Researcher: The target is a carboxypeptidase regulatory-like domain-containing protein from an Acidobacteriota bacterium: MWNRRRLLACLLLGSSSLWAKKKKKKAAKDENLGLLTGTVFQSSGFSLPGAKVTATAEDDPKVKFETISDGRGEFSFRAPAGAEPGSARRYKVRAEAKGFQPGEKSADVYLAQRTNMNLLLSPEKAQ

The starting nanobody, numbered sequentially, is: QVQLVESGGGLVQAGGSLRLSCGASGTTSSIYEMGWYRQASGKQRELVASIFLRDRIDYADSVKGRFTISRDNAKNTVYLQMNSLKPEDTAVYYCKADSNIGGRGYDYWGQGTQVTVSS

Predicted complex (target, then binder):
């Protein structure tokens, strides 16, 4: 009793070559990633958990990532780096939290390298 | 409008010491973080040491126990004491200042100072 899986496997011998090319292309694209990490702080010096952190590539606003700062105020993104070794891709990193003015800062992401940054948020003034 | 002036680089034998200085001028009251980065030939720029909000210090693992960052708050000057220098510490060392004005962060970089450690 043969099932369709074994017949598809035989037909996939040619497709396995095409599939391997697609995996290689994906692996090459994924290898163009850098790590963008940091901590959101209040101006008092305490970390700020629960802040919405957005990283947007300055050269393409469609390249955008979002996360929430953790219990230590920390955030991280795996983000596309510069296309060439030693080149950077520049991101605008913005943090927002209830009760705080938004903070933003640019960061450069390099291939297979960790870029660390701190974002400083000040409380909103009552008025 | 922050300007950074670095000094103290040079040639030193392995096991030796150097002290780097970086003075900040301009709108220095907005600076919340200062530090040192380095770039070896053919490599990417990396953090060496930083001081955040006067007392939060971070070091690269490769320099812990050998390098000490310090700051003279009255002069807006940051120092890097580099002890037990190794050939792999050879790089251009850059001072960096991060400022915040109205919630917007700005980076300022010095021109760099060469540190060369011979074996």

Modeller: Every structure and outcome here is a computed prediction, not a measurement.

Researcher: Does binding rise after Lys96Gln + Asp98Gly in the binder's CDR3?

Modeller: Yes, predicted binding rises sharply, making this the reference. Lys96 sat near the target's like-charged Lys105, while Asp98 formed a salt bridge with it. Neither replacement keeps a steady contact, but the pose shifts and binder Glu33 takes over the bridge. Relieved repulsion may help, though the changes' effects can't be separated.

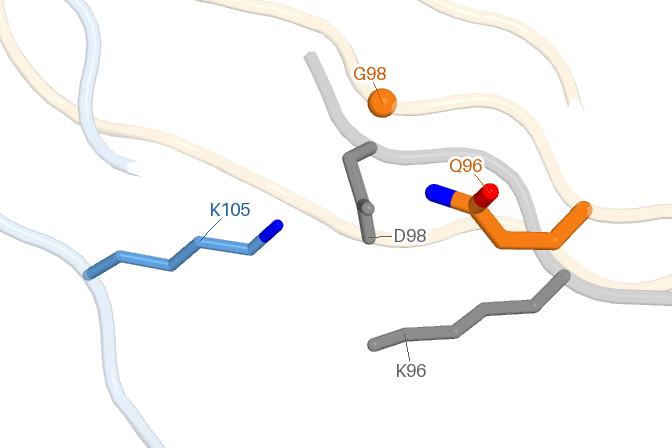
Lys96Gln + Asp98Gly near target Lys105, with old side chains gray, new ones orange and target residues blue. In every panel, a dashed line is a polar contact in that particular model; the text goes by what most predictions agree on, which may be fewer bonds.

Researcher: Tell me if Asn100Phe compromises binding.

Modeller: It doesn't; it strengthens predicted binding and is carried forward. In CDR3, Asn100 touched only target Leu120, whereas phenylalanine also reaches target Gly103 and Leu119. The ring probably buries more of this greasy patch.

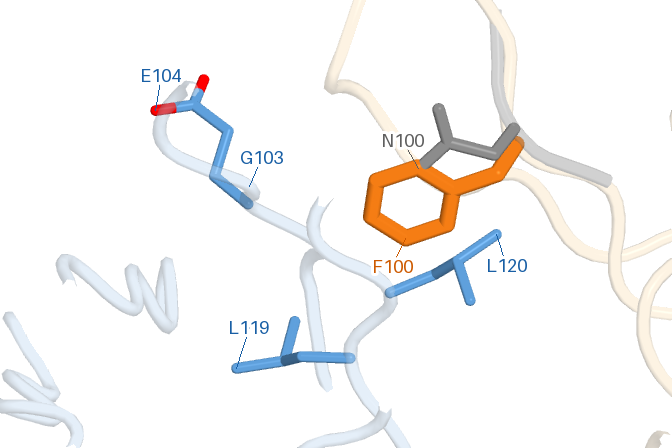
Asn100Phe with target Gly103, Leu119 and Leu120.

Researcher: Before I order Arg56Ile + Phe100Asp, does it hurt binding?

Modeller: Yes, predicted binding suffers badly. Ile56 in CDR2 still rests against target Phe41, but Asp100 keeps only target Leu120, and binder Glu33 loses its hydrogen bond to target Asn118. A charge beside leucines is plausibly costly, though either change could contribute.

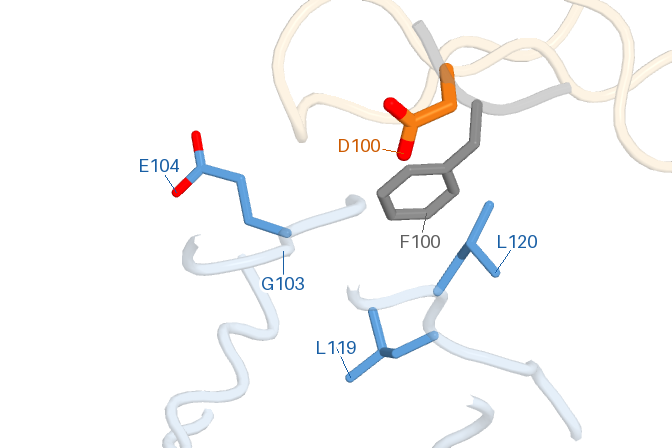
Phe100Asp with target Gly103, Leu119 and Leu120.

Researcher: Is the Phe52Tyr variant worth pursuing?

Modeller: Not for binding; the prediction is about unchanged, so Phe52 stays. Either ring at this CDR2 position lies against target Phe41. Tyrosine also reaches target Asn118, without evident benefit.

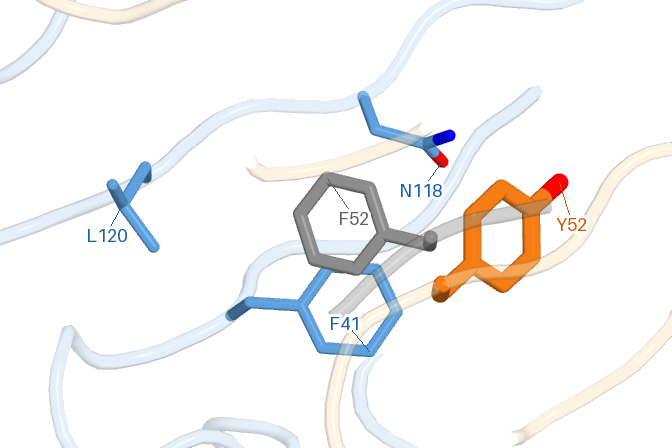
Phe52Tyr with target Phe41, Asn118 and Leu120.

Researcher: Could Tyr32Glu + Asp107Gln give a tighter hold?

Modeller: No, the predicted hold is far looser, with no reliable pose. In CDR1, Tyr32 covered target Leu120 and hydrogen-bonded to the target's Lys105 and Asn118 backbone. In CDR3, Asp107 formed a salt bridge with that lysine. Losing the ring, that charge pair or both could be responsible.

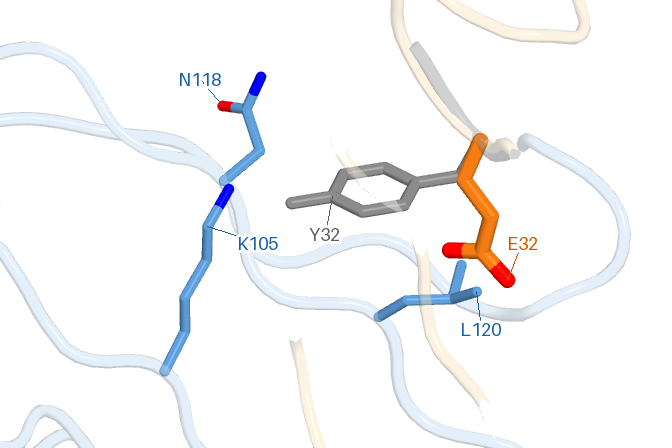
Tyr32Glu laid onto the reference pose, with target Lys105, Asn118 and Leu120.

Researcher: Determine whether binding rises after Glu33His + Phe100Val.

Modeller: No, predicted binding falls steeply, and the binder's placement is uncertain. The variant gives up both the CDR1 glutamate that hydrogen-bonded to target Asn118 and the ring over the target's leucines, so I can't blame either alone.

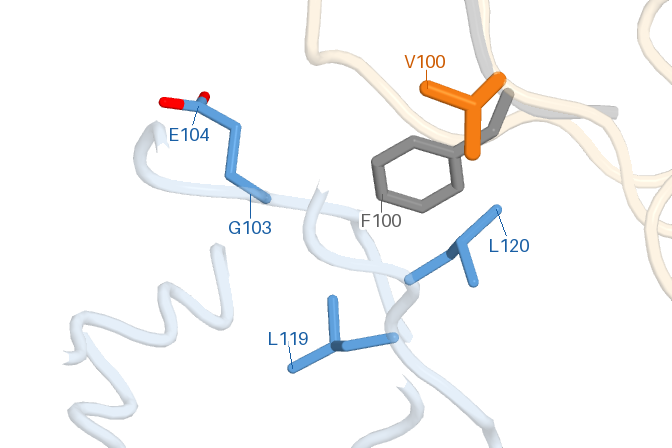
Phe100Val with target Gly103, Leu119 and Leu120.

Researcher: Does Glu33Trp + Tyr106Lys compromise binding?

Modeller: Yes, binding is predicted to weaken. Trp33 lies against target Phe41 and Asn118 but loses glutamate's hydrogen bond to the latter. In CDR3, Tyr106 only grazed target Lys105, and its replacement finds no lasting partner. Trading an acid for bulk while adding positive charge may suit this lysine-bearing surface poorly.

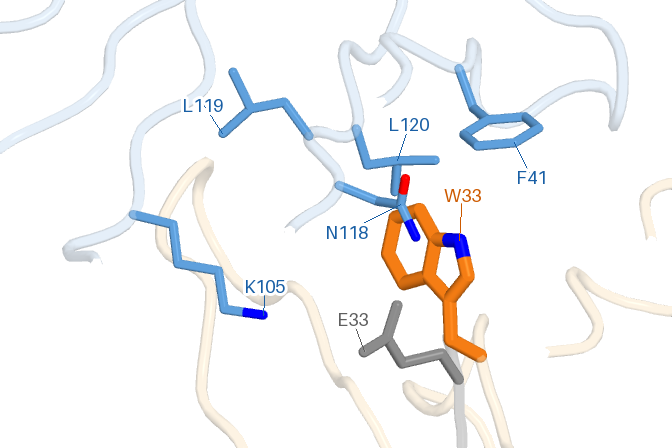
Glu33Trp with target Phe41, Lys105 and Asn118.

Researcher: Before Leu53Phe + Gly103Asp goes on the order sheet, does it hurt binding?

Modeller: Yes, predicted binding suffers. In CDR2, Phe53 keeps leucine's contact with target Gly45 and adds target Leu120. In CDR3, Asp103 retains glycine's backbone hydrogen bond to target Glu104, while framework Gln44 loses touch with target Gly86. Placing an acid near Glu104 might cost something, but the contacts don't settle it.

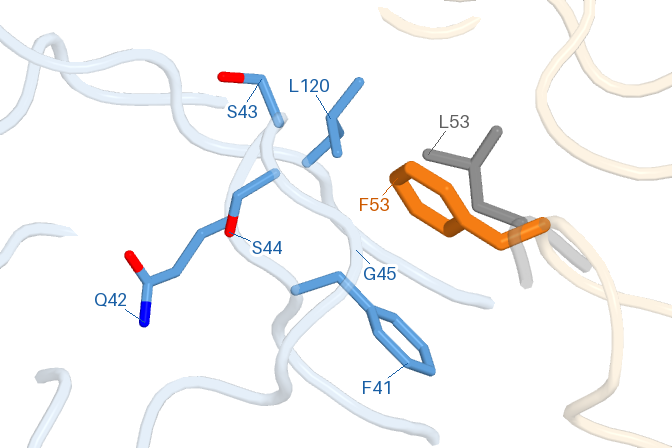
Leu53Phe with target Phe41, Gly45 and Leu120.

Researcher: Is Phe100Ile + Arg104Asn worth pursuing for binding?

Modeller: No, it is predicted to bind much worse. Ile100 keeps only target Leu120, and Asn104 merely brushes target Glu104, where the CDR3 arginine made a salt bridge. Both losses could matter.

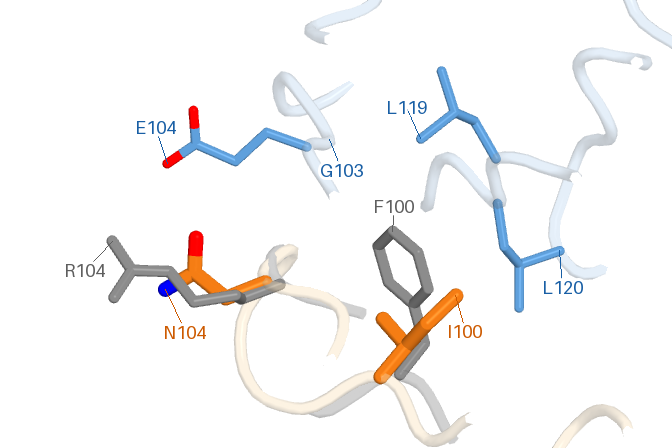
Phe100Ile + Arg104Asn with target Glu104, Leu119 and Leu120.

Researcher: Could Phe100Leu alone tighten the hold?

Modeller: No, the modelled hold is much looser, and no convincing pose emerges. This isolates position 100 and suggests that hydrophobicity is not enough. Spanning target Gly103, Leu119 and Leu120 seems to take a broad, flat ring.

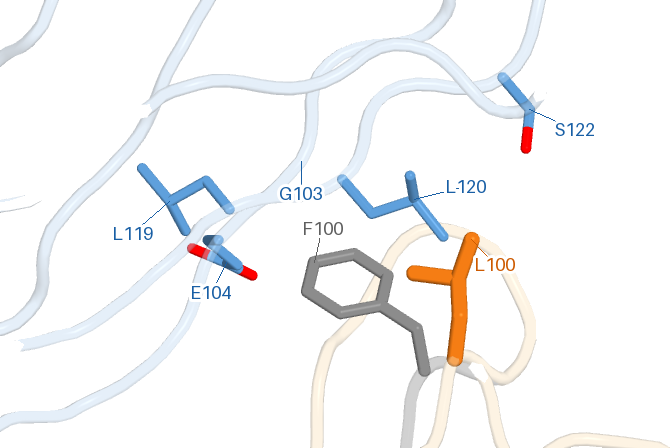
Phe100Leu with target Gly103, Leu119 and Leu120.

Researcher: Does binding rise after Tyr32Trp + Arg56Trp?

Modeller: Yes, predicted binding rises, and this becomes the reference. Trp32 gives up tyrosine's hydrogen bonds but keeps target Leu120 and adds Ser43. Trp56 preserves arginine's contact with target Phe41, adds Ser47 and hydrogen-bonds to the target's Gly45 backbone. Indoles offer broad surfaces and a hydrogen-bond donor, which may explain the pair's shared gain.

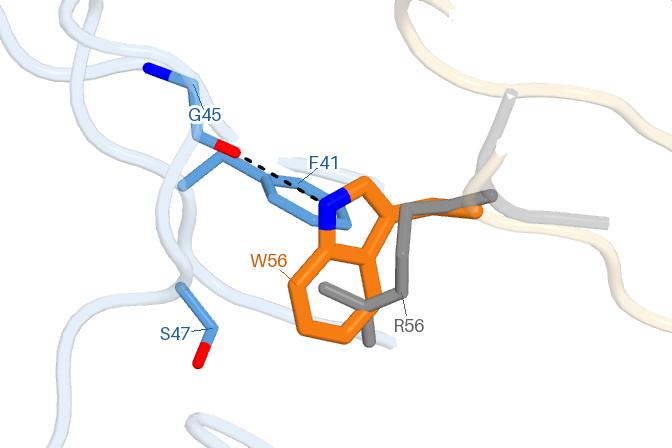
Arg56Trp with target Phe41, Gly45 and Ser47.

Researcher: Tell me if Trp56Ile + Phe100Glu compromises binding.

Modeller: Yes, severely, in the prediction. The pose shifts, and Ile56 touches only target Gly45. Phe100 now spans target Lys105, Asn118, Leu119 and Leu120 in the reference, but glutamate retains just Leu120. Binder Trp32 picks up contacts, apparently too little to offset losing both rings.

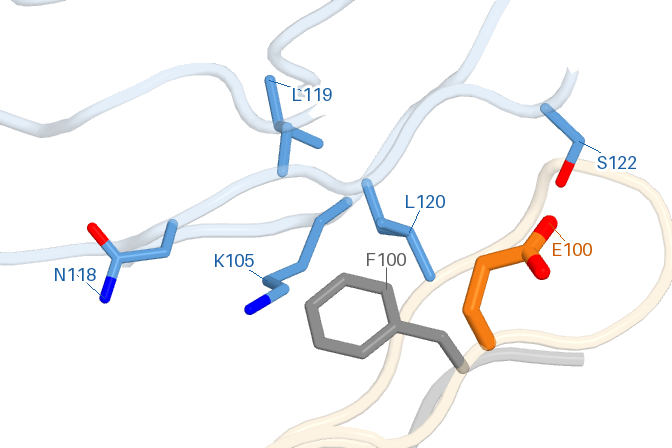
Phe100Glu with target Lys105, Asn118, Leu119 and Leu120.

Researcher: Before I order Trp32Tyr + Trp56Ile, does it hurt binding?

Modeller: Yes, predicted binding suffers greatly. Tyr32 keeps target Leu120 but loses Ser43. Ile56 keeps target Phe41 but loses Ser47 and the Gly45 hydrogen bond, which its side chain cannot donate. Tyrosine served in earlier references, so I suspect isoleucine, though it isn't isolated.

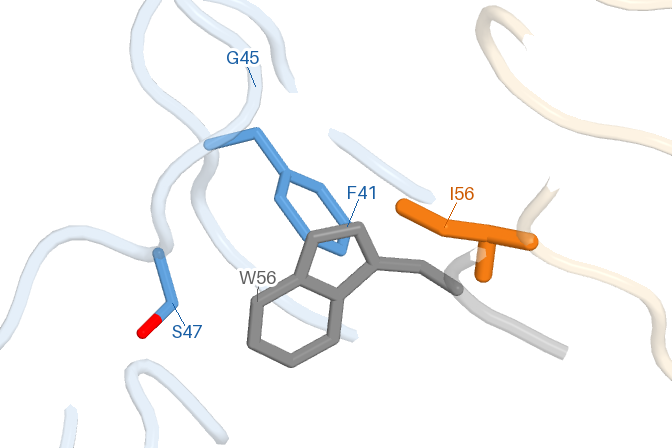
Trp56Ile with target Phe41, Gly45 and Ser47.

Researcher: Is the Gly105Thr variant worth pursuing?

Modeller: No, it is expected to bind far worse. This CDR3 residue keeps its backbone hydrogen bond to target Glu104 and now touches target Lys105. However, the pose shifts, pulling binder Phe100 off target Asn118 and Leu119, and binder Trp56 off target Ser47. The added side chain may disturb the loop's seating.

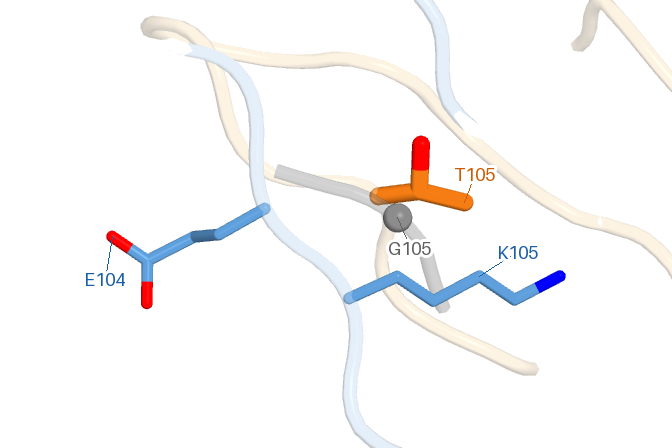
Gly105Thr with target Glu104 and Lys105.

Researcher: Could Asp58Ala + Tyr106Ser give a tighter hold?

Modeller: No, the predicted hold stays similar, and the reference stands. In CDR2, alanine loses Asp58's salt bridge to target Arg114 and hydrogen bond to target Asn116. Ser106, like tyrosine, only skims target Lys105. Those polar links seem dispensable, unless the changes offset each other.

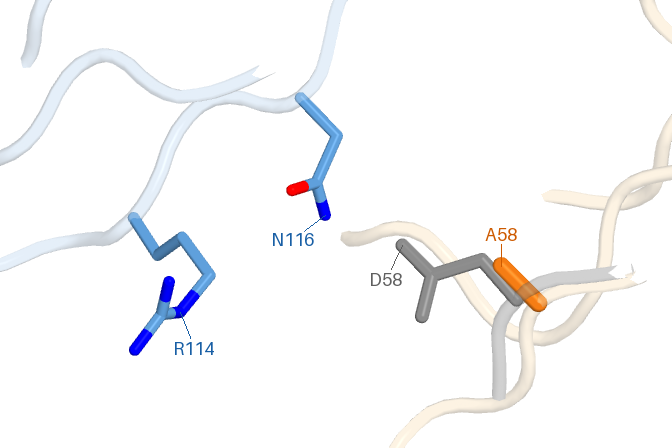
Asp58Ala with target Arg114 and Asn116.

Researcher: Determine whether binding rises after Gly105Ser.

Modeller: No, predicted binding drops sharply, leaving no dependable pose. Since even serine is poorly tolerated, bonding to the target's Glu104 backbone while keeping the loop seated probably requires glycine's small size or unusual backbone angles.

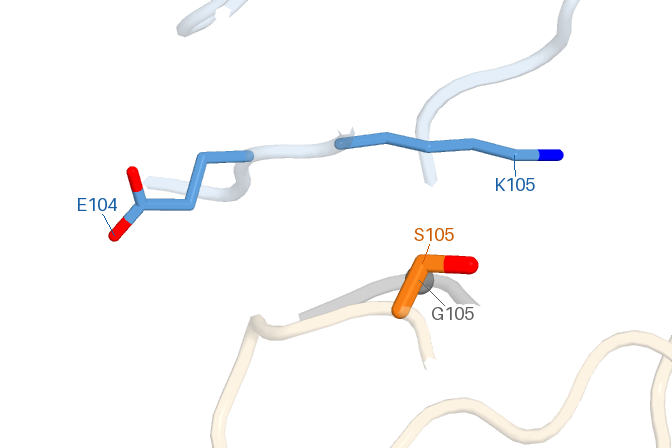
Gly105Ser with target Glu104 and Lys105.

Researcher: Which design is best overall?

Modeller: The one carrying Tyr32Trp + Arg56Trp + Lys96Gln + Asp98Gly + Asn100Phe. It is predicted to bind far better than the start, with a confidently modelled interface: QVQLVESGGGLVQAGGSLRLSCGASGTTSSIWEMGWYRQASGKQRELVASIFLRDWIDYADSVKGRFTISRDNAKNTVYLQMNSLKPEDTAVYYCQAGSFIGGRGYDYWGQGTQVTVSS

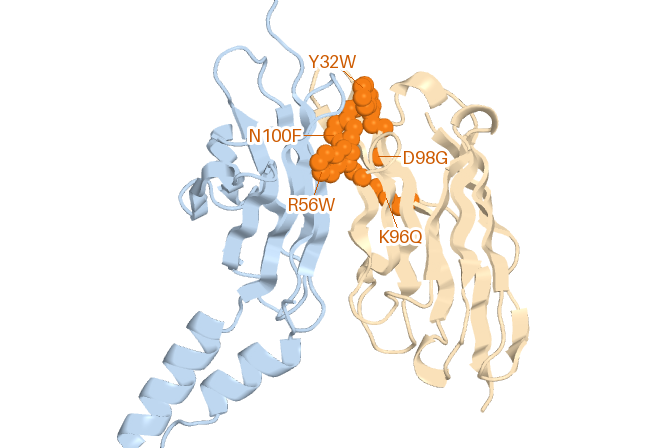
The final complex, with the target pale blue, the binder pale orange and side chains that differ from the start as orange spheres.

Researcher: What does this target want from a binder?

Modeller: The predictions favor aromatic cover over its strands around Phe41, Leu119 and Leu120. On the binder, that means phenylalanine at 100, tryptophans at 32 and 56 as a pair, and phenylalanine or tyrosine at 52. They also favor glycine at binder position 105, bonding to the target's Glu104 backbone.

The best model pairs binder Glu33 and Asp107 with target Lys105, and binder Arg104 with target Glu104. These look worth keeping, although each was only changed alongside something else. Binder positions 58 and 106 appear more forgiving.

The predictions argue against aliphatic or acidic residues at 100, isoleucine at 56, even small side chains at 105, and probably positive charge near the target's Lys105.